Engineer: The target is proteinase inhibitor I4 serpin from Bacteroidota, possibly just one domain of it: MKKNVFLILVCSTVCFISCSDNDDNGRCGLEPQVGNCDAAIPKFYFDKEEQKCKEFTWGGCGGVVPFDTLEECLECEK

The starting binder is a nanobody, numbered sequentially along its chain: QVQLQESGGGLVQPGGSLRLSCAASGSTFSIRAMGWYRQVPGKERELVATISRGGSTYFADSARGRFTISRGNAKNTVYLQMNNLKPEDTAVYYCWSTSIRGPLEKTWGQGTQVTVSS

The two are predicted to dock like this:
Amino acid sequence: MKKNVFLILVCSTVCFISCSDNDDNGRCGLEPQVGNCDAAIPKFYFDKEEQKCKEFTWGGCGGVVPFDTLEECLECEK
Amino acid sequence: QVQLQESGGGLVQPGGSLRLSCAASGSTFSIRAMGWYRQVPGKERELVATISRGGSTYFADSARGRFTISRGNAKNTVYLQMNNLKPEDTAVYYCWSTSIRGPLEKTWGQGTQVTVSS
Repeated sequence: MKKNVFLILVCSTVCFISCSDNDDNGRCGLEPQVGNCDAAIPKFYFDKEEQKCKEFTWGGCGGVVPFDTLEECLECEK
Repeated sequence: QVQLQESGGGLVQPGGSLRLSCAASGSTFSIRAMGWYRQVPGKERELVATISRGGSTYFADSARGRFTISRGNAKNTVYLQMNNLKPEDTAVYYCWSTSIRGPLEKTWGQGTQVTVSS
């Protein structure tokens, strides 16, 4: 089980749930991809290892763009 | 590796102009894009402008219309022409680049100070 919990150790009864409420349909888990176009446009992704939003430079077409704005991405940083 | 060297910063009056230069050296053929960020002390760096390998440009809203970005002749030198400067443009300006091989990583220059003040 995971999240737990350090508080799990109190093992009280049923579940005491501490859910993250800023998981936006998995966009926080998307890996950014620059794509094949030649533009250099700032976009954003959530780095799960560092638990921080980061900027990458999107090519302007194709690829994977998790978030268009930092504000949207910051919801992943709960 | 790529090394970036900025120049051209200085003190200028409101309404004035400055031209920043960034010269790239080292493995410059791997550069996918270059550009400029700026940072006011105590704040996060913010994007100013980018130029891609093919010459496509992007500008932050604060720079659009007043700044232009271009490449020098055959070498990997990028220029930021800043016109109609305002006090809020005062910051350390950093050149940066990203590479074809590691496109999520940025290489940064040392920064050059721009001060807009009467």

How does it sit?

Analyst: Every structure and outcome here is computed, not measured. CDR2 runs along the target's D38 to P42, while R32 in CDR1 bridges the target's loop residues V34 and A39 and its strand residue T57. CDR3 covers target P32, V34, F56 and T57, and framework Y37 hydrogen-bonds to target E55.

Engineer: What do S52G, G54I and S56G do together in CDR2?

Analyst: Computed binding drops sharply, and the candidate has no reliable pose. S52 and G54 normally hydrogen-bond to target D38, and S56 touches target A39. Removing two hydroxyls while adding bulk may undo that grip.

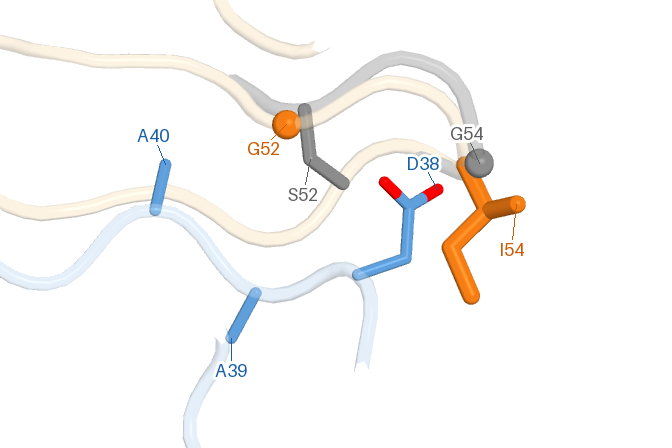
S52G and G54I beside target D38, A39 and A40, with old side chains gray, new ones orange and target residues blue. Throughout, dashed lines are the polar contacts of just the one model drawn; the text counts only contacts that most of the models share.

Engineer: And S56M, Y58M and W96D?

Analyst: Predicted binding goes down, with no dependable placement. The mutations remove Y58's ring from target I41 and P42, and W96's from target T57. Lost aromatic surface is a plausible cause, though the changes can't be separated.

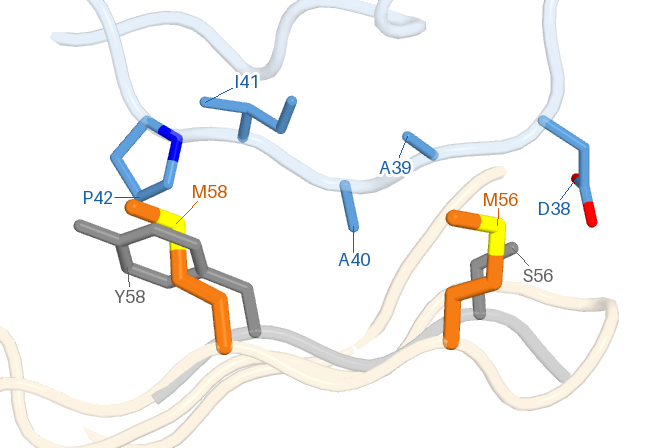
Y58M and S56M near target D38 through P42.

Engineer: How about F29S, S56N and G102N?

Analyst: Computed binding goes up, making this the working design. Where serine only touched target A39, N56 also hydrogen-bonds to target D38's side chain and backbone. R32 gains a hydrogen bond to target T57. Binder positions 29 and 102 make no lasting contact before or after, so N56 is the likeliest contributor, but it isn't isolated.

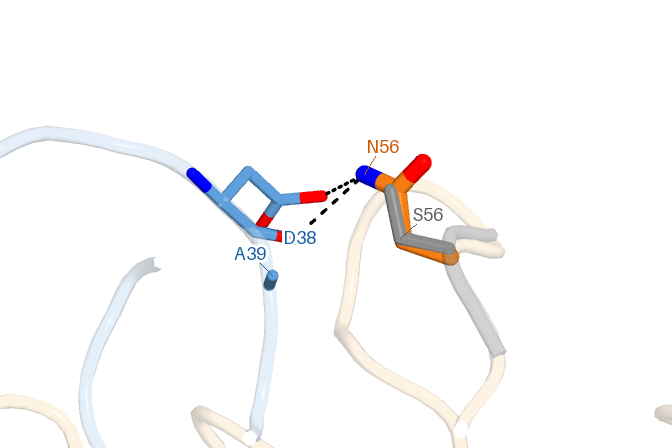
S56N with target D38 and A39.

Engineer: What happens with R32Y in CDR1?

Analyst: It lowers computed binding. Tyrosine keeps arginine's contact with target V34 and its bond to target A39's backbone, but loses the bonds to target T57. W96 and K106 also lose contacts, although L104 gains target Y45. Arginine's several donors seem better suited to bridging loop and strand.

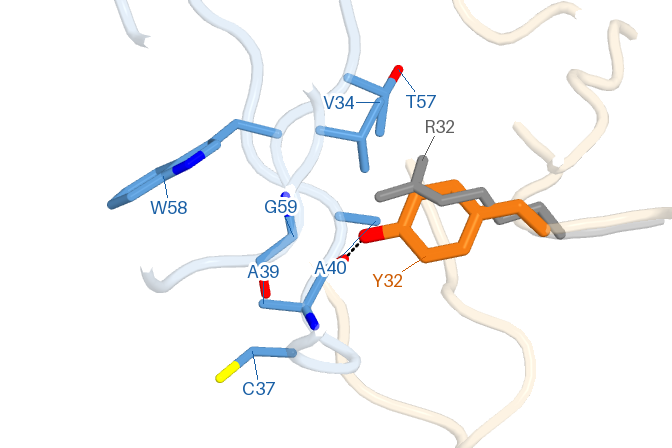
R32Y among target V34, A39 and T57.

Engineer: Suppose we combine A33P, N56S and L104F.

Analyst: Predicted binding falls steeply. P33 reaches target T57 and F104 adds target V34, but S56 gives up the bonds to target D38. R32 also loses target V34 and its bonds to the target backbone. The added packing apparently can't cover those losses.

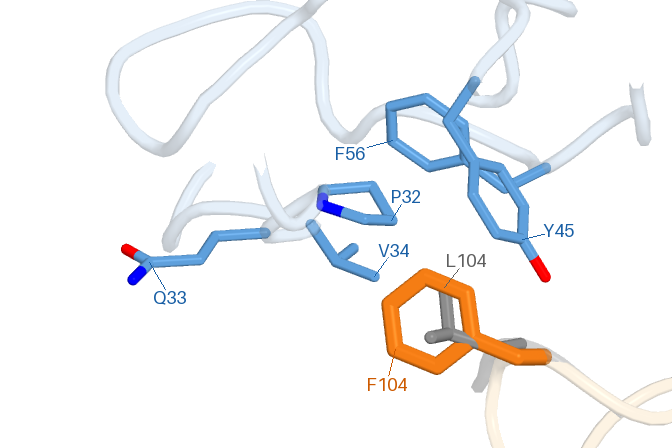
L104F near target P32, V34 and F56.

Engineer: What about methionines, S52M and L104M?

Analyst: Computed binding goes far down, and no convincing pose emerges. Methionine can't reproduce S52's hydroxyl bonds to target D38, and may fit target P32 and F56 less snugly than L104. Either change could contribute.

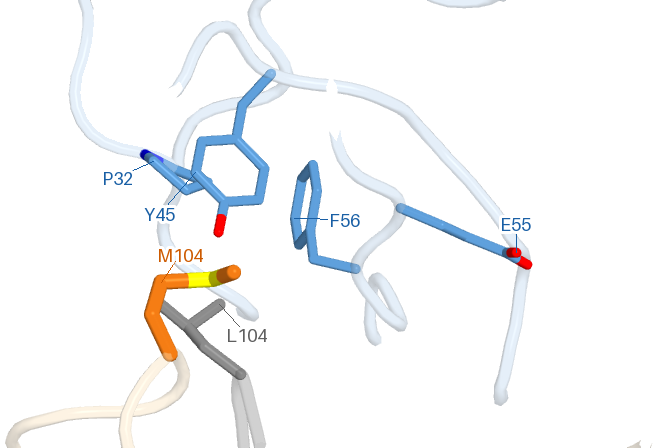
L104M beside target P32, Y45 and F56.

Engineer: And G54I paired with T98A?

Analyst: That brings a large fall in predicted binding, leaving the pose uncertain. T98 only grazes target T57, whereas G54's backbone bonds to target D38. I suspect branched isoleucine distorts that turn, though alanine may matter too.

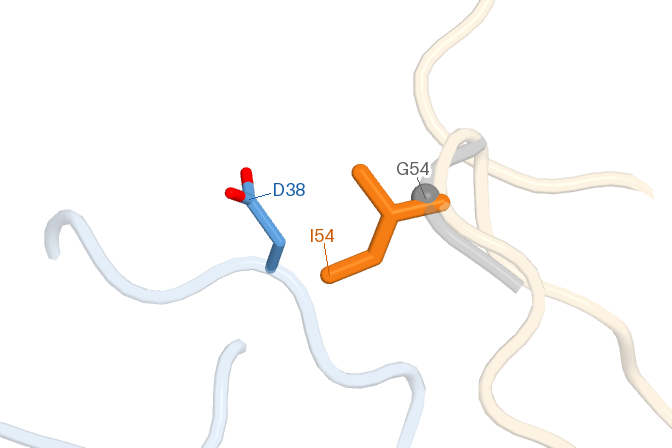
G54I next to target D38.

Engineer: How do G54D, N56L and T98L fare?

Analyst: Computed binding plunges, without a trustworthy pose. D54 would put a negative charge near target D38, and leucine lacks N56's hydrogen-bonding amide. Both could disrupt the same site, while L98's part is unclear.

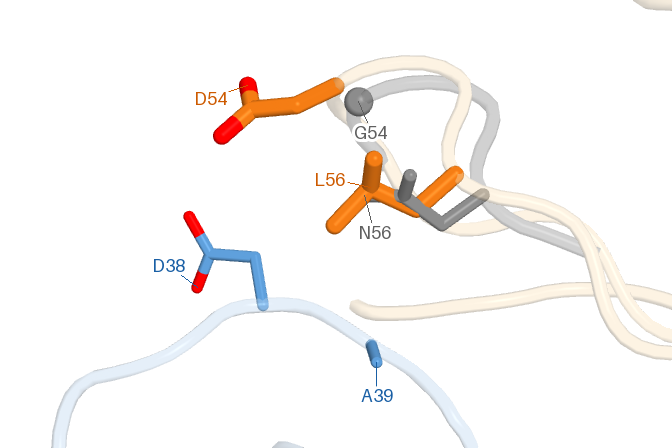
N56L and G54D by target D38 and A39.

Engineer: What does N56L do alone?

Analyst: Predicted binding goes down. Leucine still rests against target D38 and A39, but the hydrogen bonds vanish. Since the two side chains are similar in size, asparagine's polar end appears to be what counts.

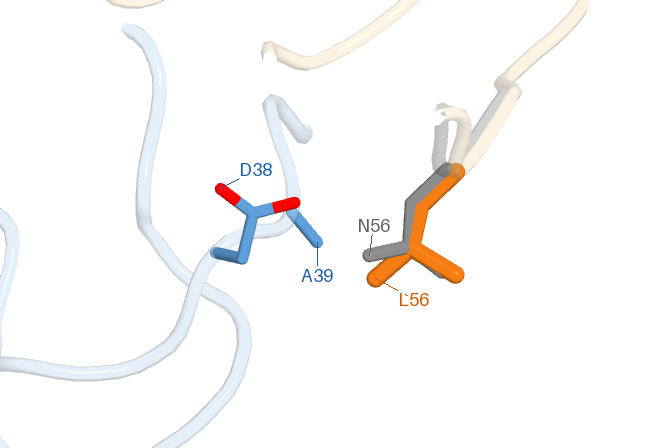
N56L against target D38 and A39.

Engineer: And Y58M by itself?

Analyst: The drop in computed binding is large. Methionine still meets target I41 and P42, yet R32 loses a bond to target T57 and N56 slips off target A39. A flat ring against proline may steady the interface better than a flexible chain.

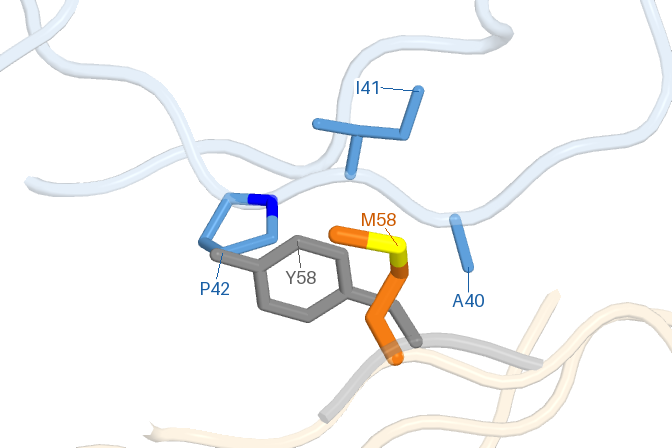
Y58M alongside target A40, I41 and P42.

Engineer: What comes of R32W with N56A?

Analyst: Computed binding sinks a long way. Tryptophan lies against target A40, T57 and G59 but makes none of arginine's hydrogen bonds. Alanine loses target D38, and K106 lets go of target E55's backbone. Polar anchors disappear at several places, so neither mutation takes sole blame.

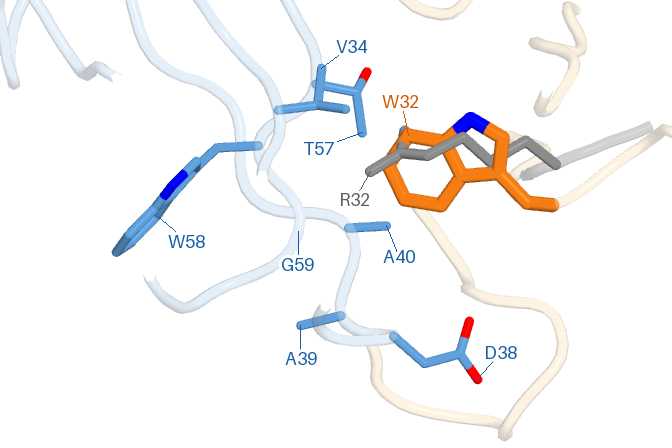
R32W among target V34, A40, T57 and G59.

Engineer: Over in CDR3, what about P103I?

Analyst: Down goes the predicted binding. Isoleucine keeps target V34 and adds target Q33, but L104 trades target F56 for Y45, and R32 loses a bond to target T57. Proline's rigidity probably helps position its neighbor.

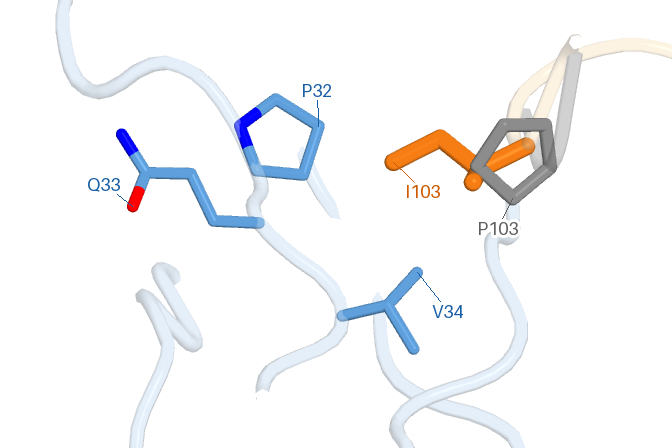
P103I near target P32, Q33 and V34.

Engineer: And L104Q next door?

Analyst: It reduces computed binding greatly. Glutamine keeps target F56 but loses target P32, while R32 and N56 also shed contacts. A flexible amide seems a poor match for this largely nonpolar patch.

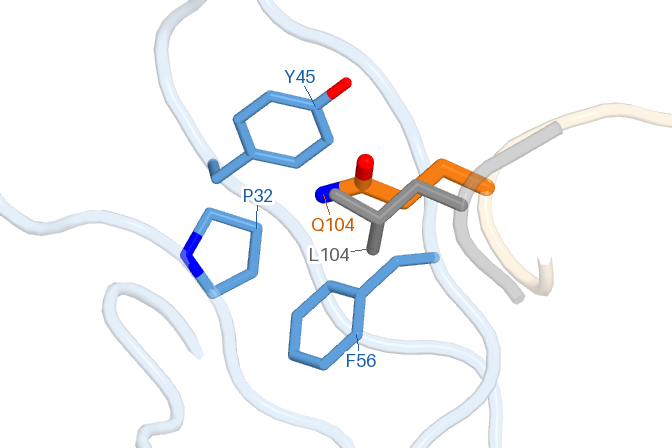
L104Q with target P32, Y45 and F56.

Engineer: What does A33V do in CDR1?

Analyst: Predicted binding rises, and the mutation joins the working design. Alanine merely brushes target A40, whereas valine nestles against both A40 and T57 of the target. Filling that gap apparently outweighs R32 and N56 losing their contacts with target A39.

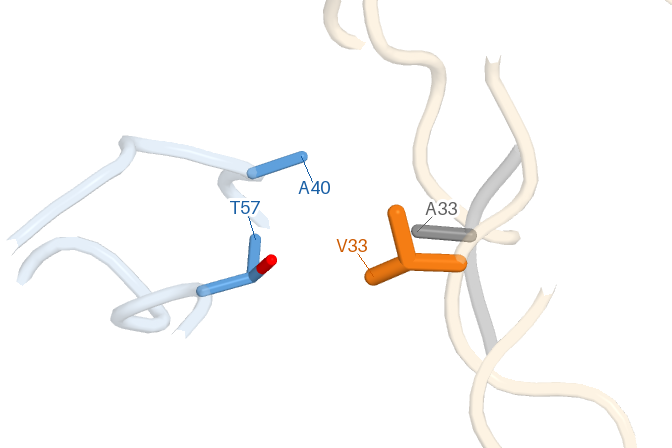
A33V between target A40 and T57.

Engineer: How about T50I, Y58S and P103F?

Analyst: Computed binding goes down heavily, and the placement is unresolved. The candidate removes T50's hydroxyl from target A40's backbone, Y58's ring from target P42, and the rigid proline beside target V34. Any of these could matter.

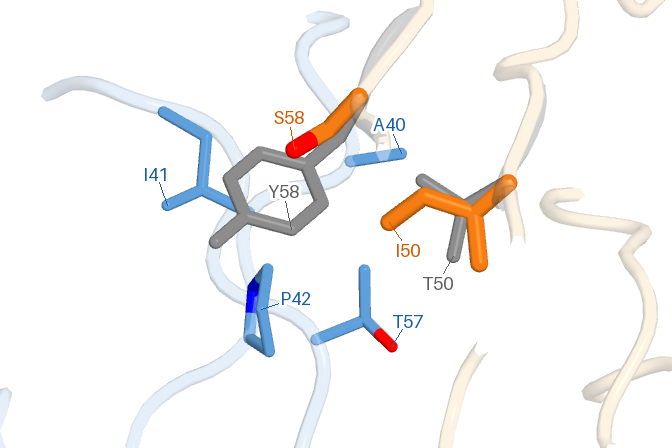
T50I and Y58S, overlaid on the earlier design's pose, near target A40, I41 and P42.

Engineer: And Y58W with L104Y?

Analyst: Computed binding goes up, so both mutations enter the working design. W58 keeps a ring on target P42. Y104 retains leucine's contacts with target P32 and F56, adds target V34, and hydrogen-bonds to the backbone at target P32 and V34. E105 gains a salt bridge to target K54, and N56 settles against target D38. Tyrosine's mix of ring and hydroxyl looks useful, but the two mutations share the credit.

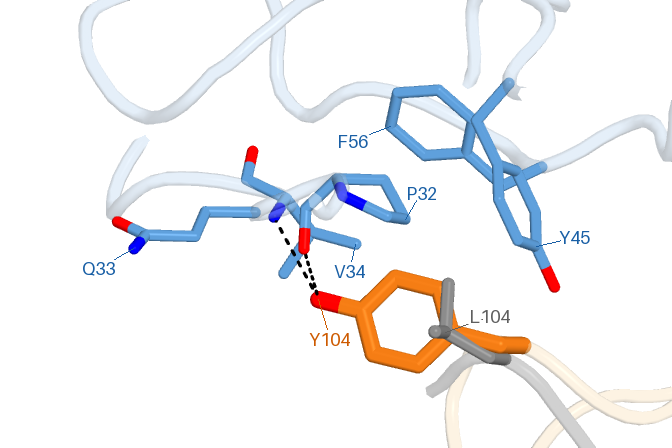
L104Y among target P32, V34 and F56.

Engineer: What does S52Y do?

Analyst: Predicted binding collapses, and no pose is credible. Serine sits close against target D38 and A39, bonding to the aspartate's side chain and backbone. Tyrosine also has a hydroxyl, but probably holds it too far out on too bulky a ring.

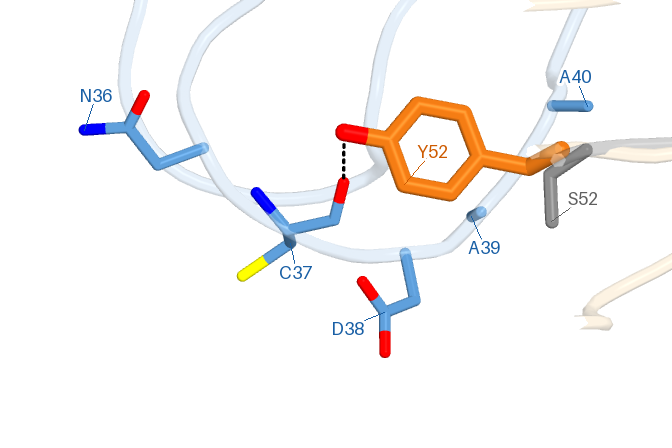
S52Y beside target N36 through A40.

Engineer: And S52K, G54Y and Y104R?

Analyst: Computed binding is much lower, with no settled pose. Lysine might seem a partner for target D38, but K52 and Y54 probably crowd a site that serine and glycine fit closely. R104 also removes the ring from target P32, V34 and F56.

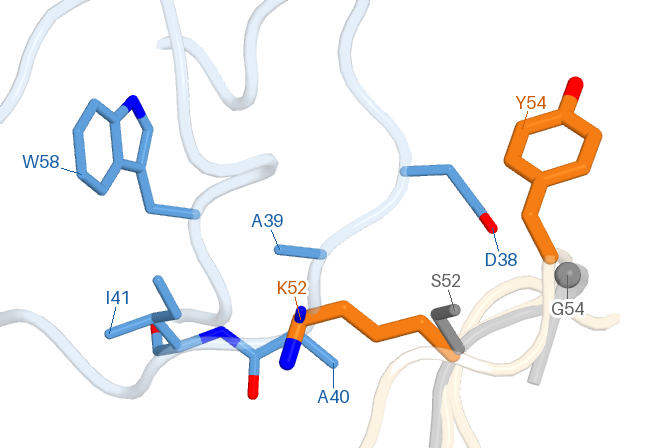
S52K and G54Y, overlaid on the earlier design's pose, near target D38, A39 and A40.

Engineer: Which design is best overall?

Analyst: The one carrying F29S, A33V, S56N, Y58W, G102N and L104Y: QVQLQESGGGLVQPGGSLRLSCAASGSTSSIRVMGWYRQVPGKERELVATISRGGNTWFADSARGRFTISRGNAKNTVYLQMNNLKPEDTAVYYCWSTSIRNPYEKTWGQGTQVTVSS

Its predicted binding is far above the start's, and its modelled interface is confident.

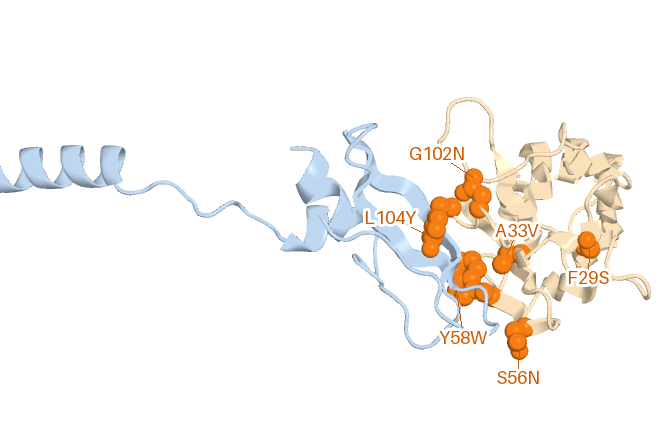
The final complex, target pale blue and binder pale orange, with side chains that differ from the start as orange spheres.

Engineer: So what does this target want from a binder?

Analyst: The predictions favor small or polar residues around target D38: S52, G54 and N56, with T50 bonding to target A40's backbone. Around target T57, they favor R32's hydrogen bonds, with V33 and W96 supplying packing. Target P42 suits an aromatic at binder position 58, and the target's P32, V34 and F56 suit rigid P103 beside Y104. Binder Y37, E105 and K106 add polar links to target K54 and E55, though none is varied here.

They argue against bulk at binder position 52 and probably 54, an aromatic at 32, leucine at 56, losing the ring at 58, and glutamine at 104. Extra packing is favored where it leaves the hydrogen bonds to target D38 and T57 intact.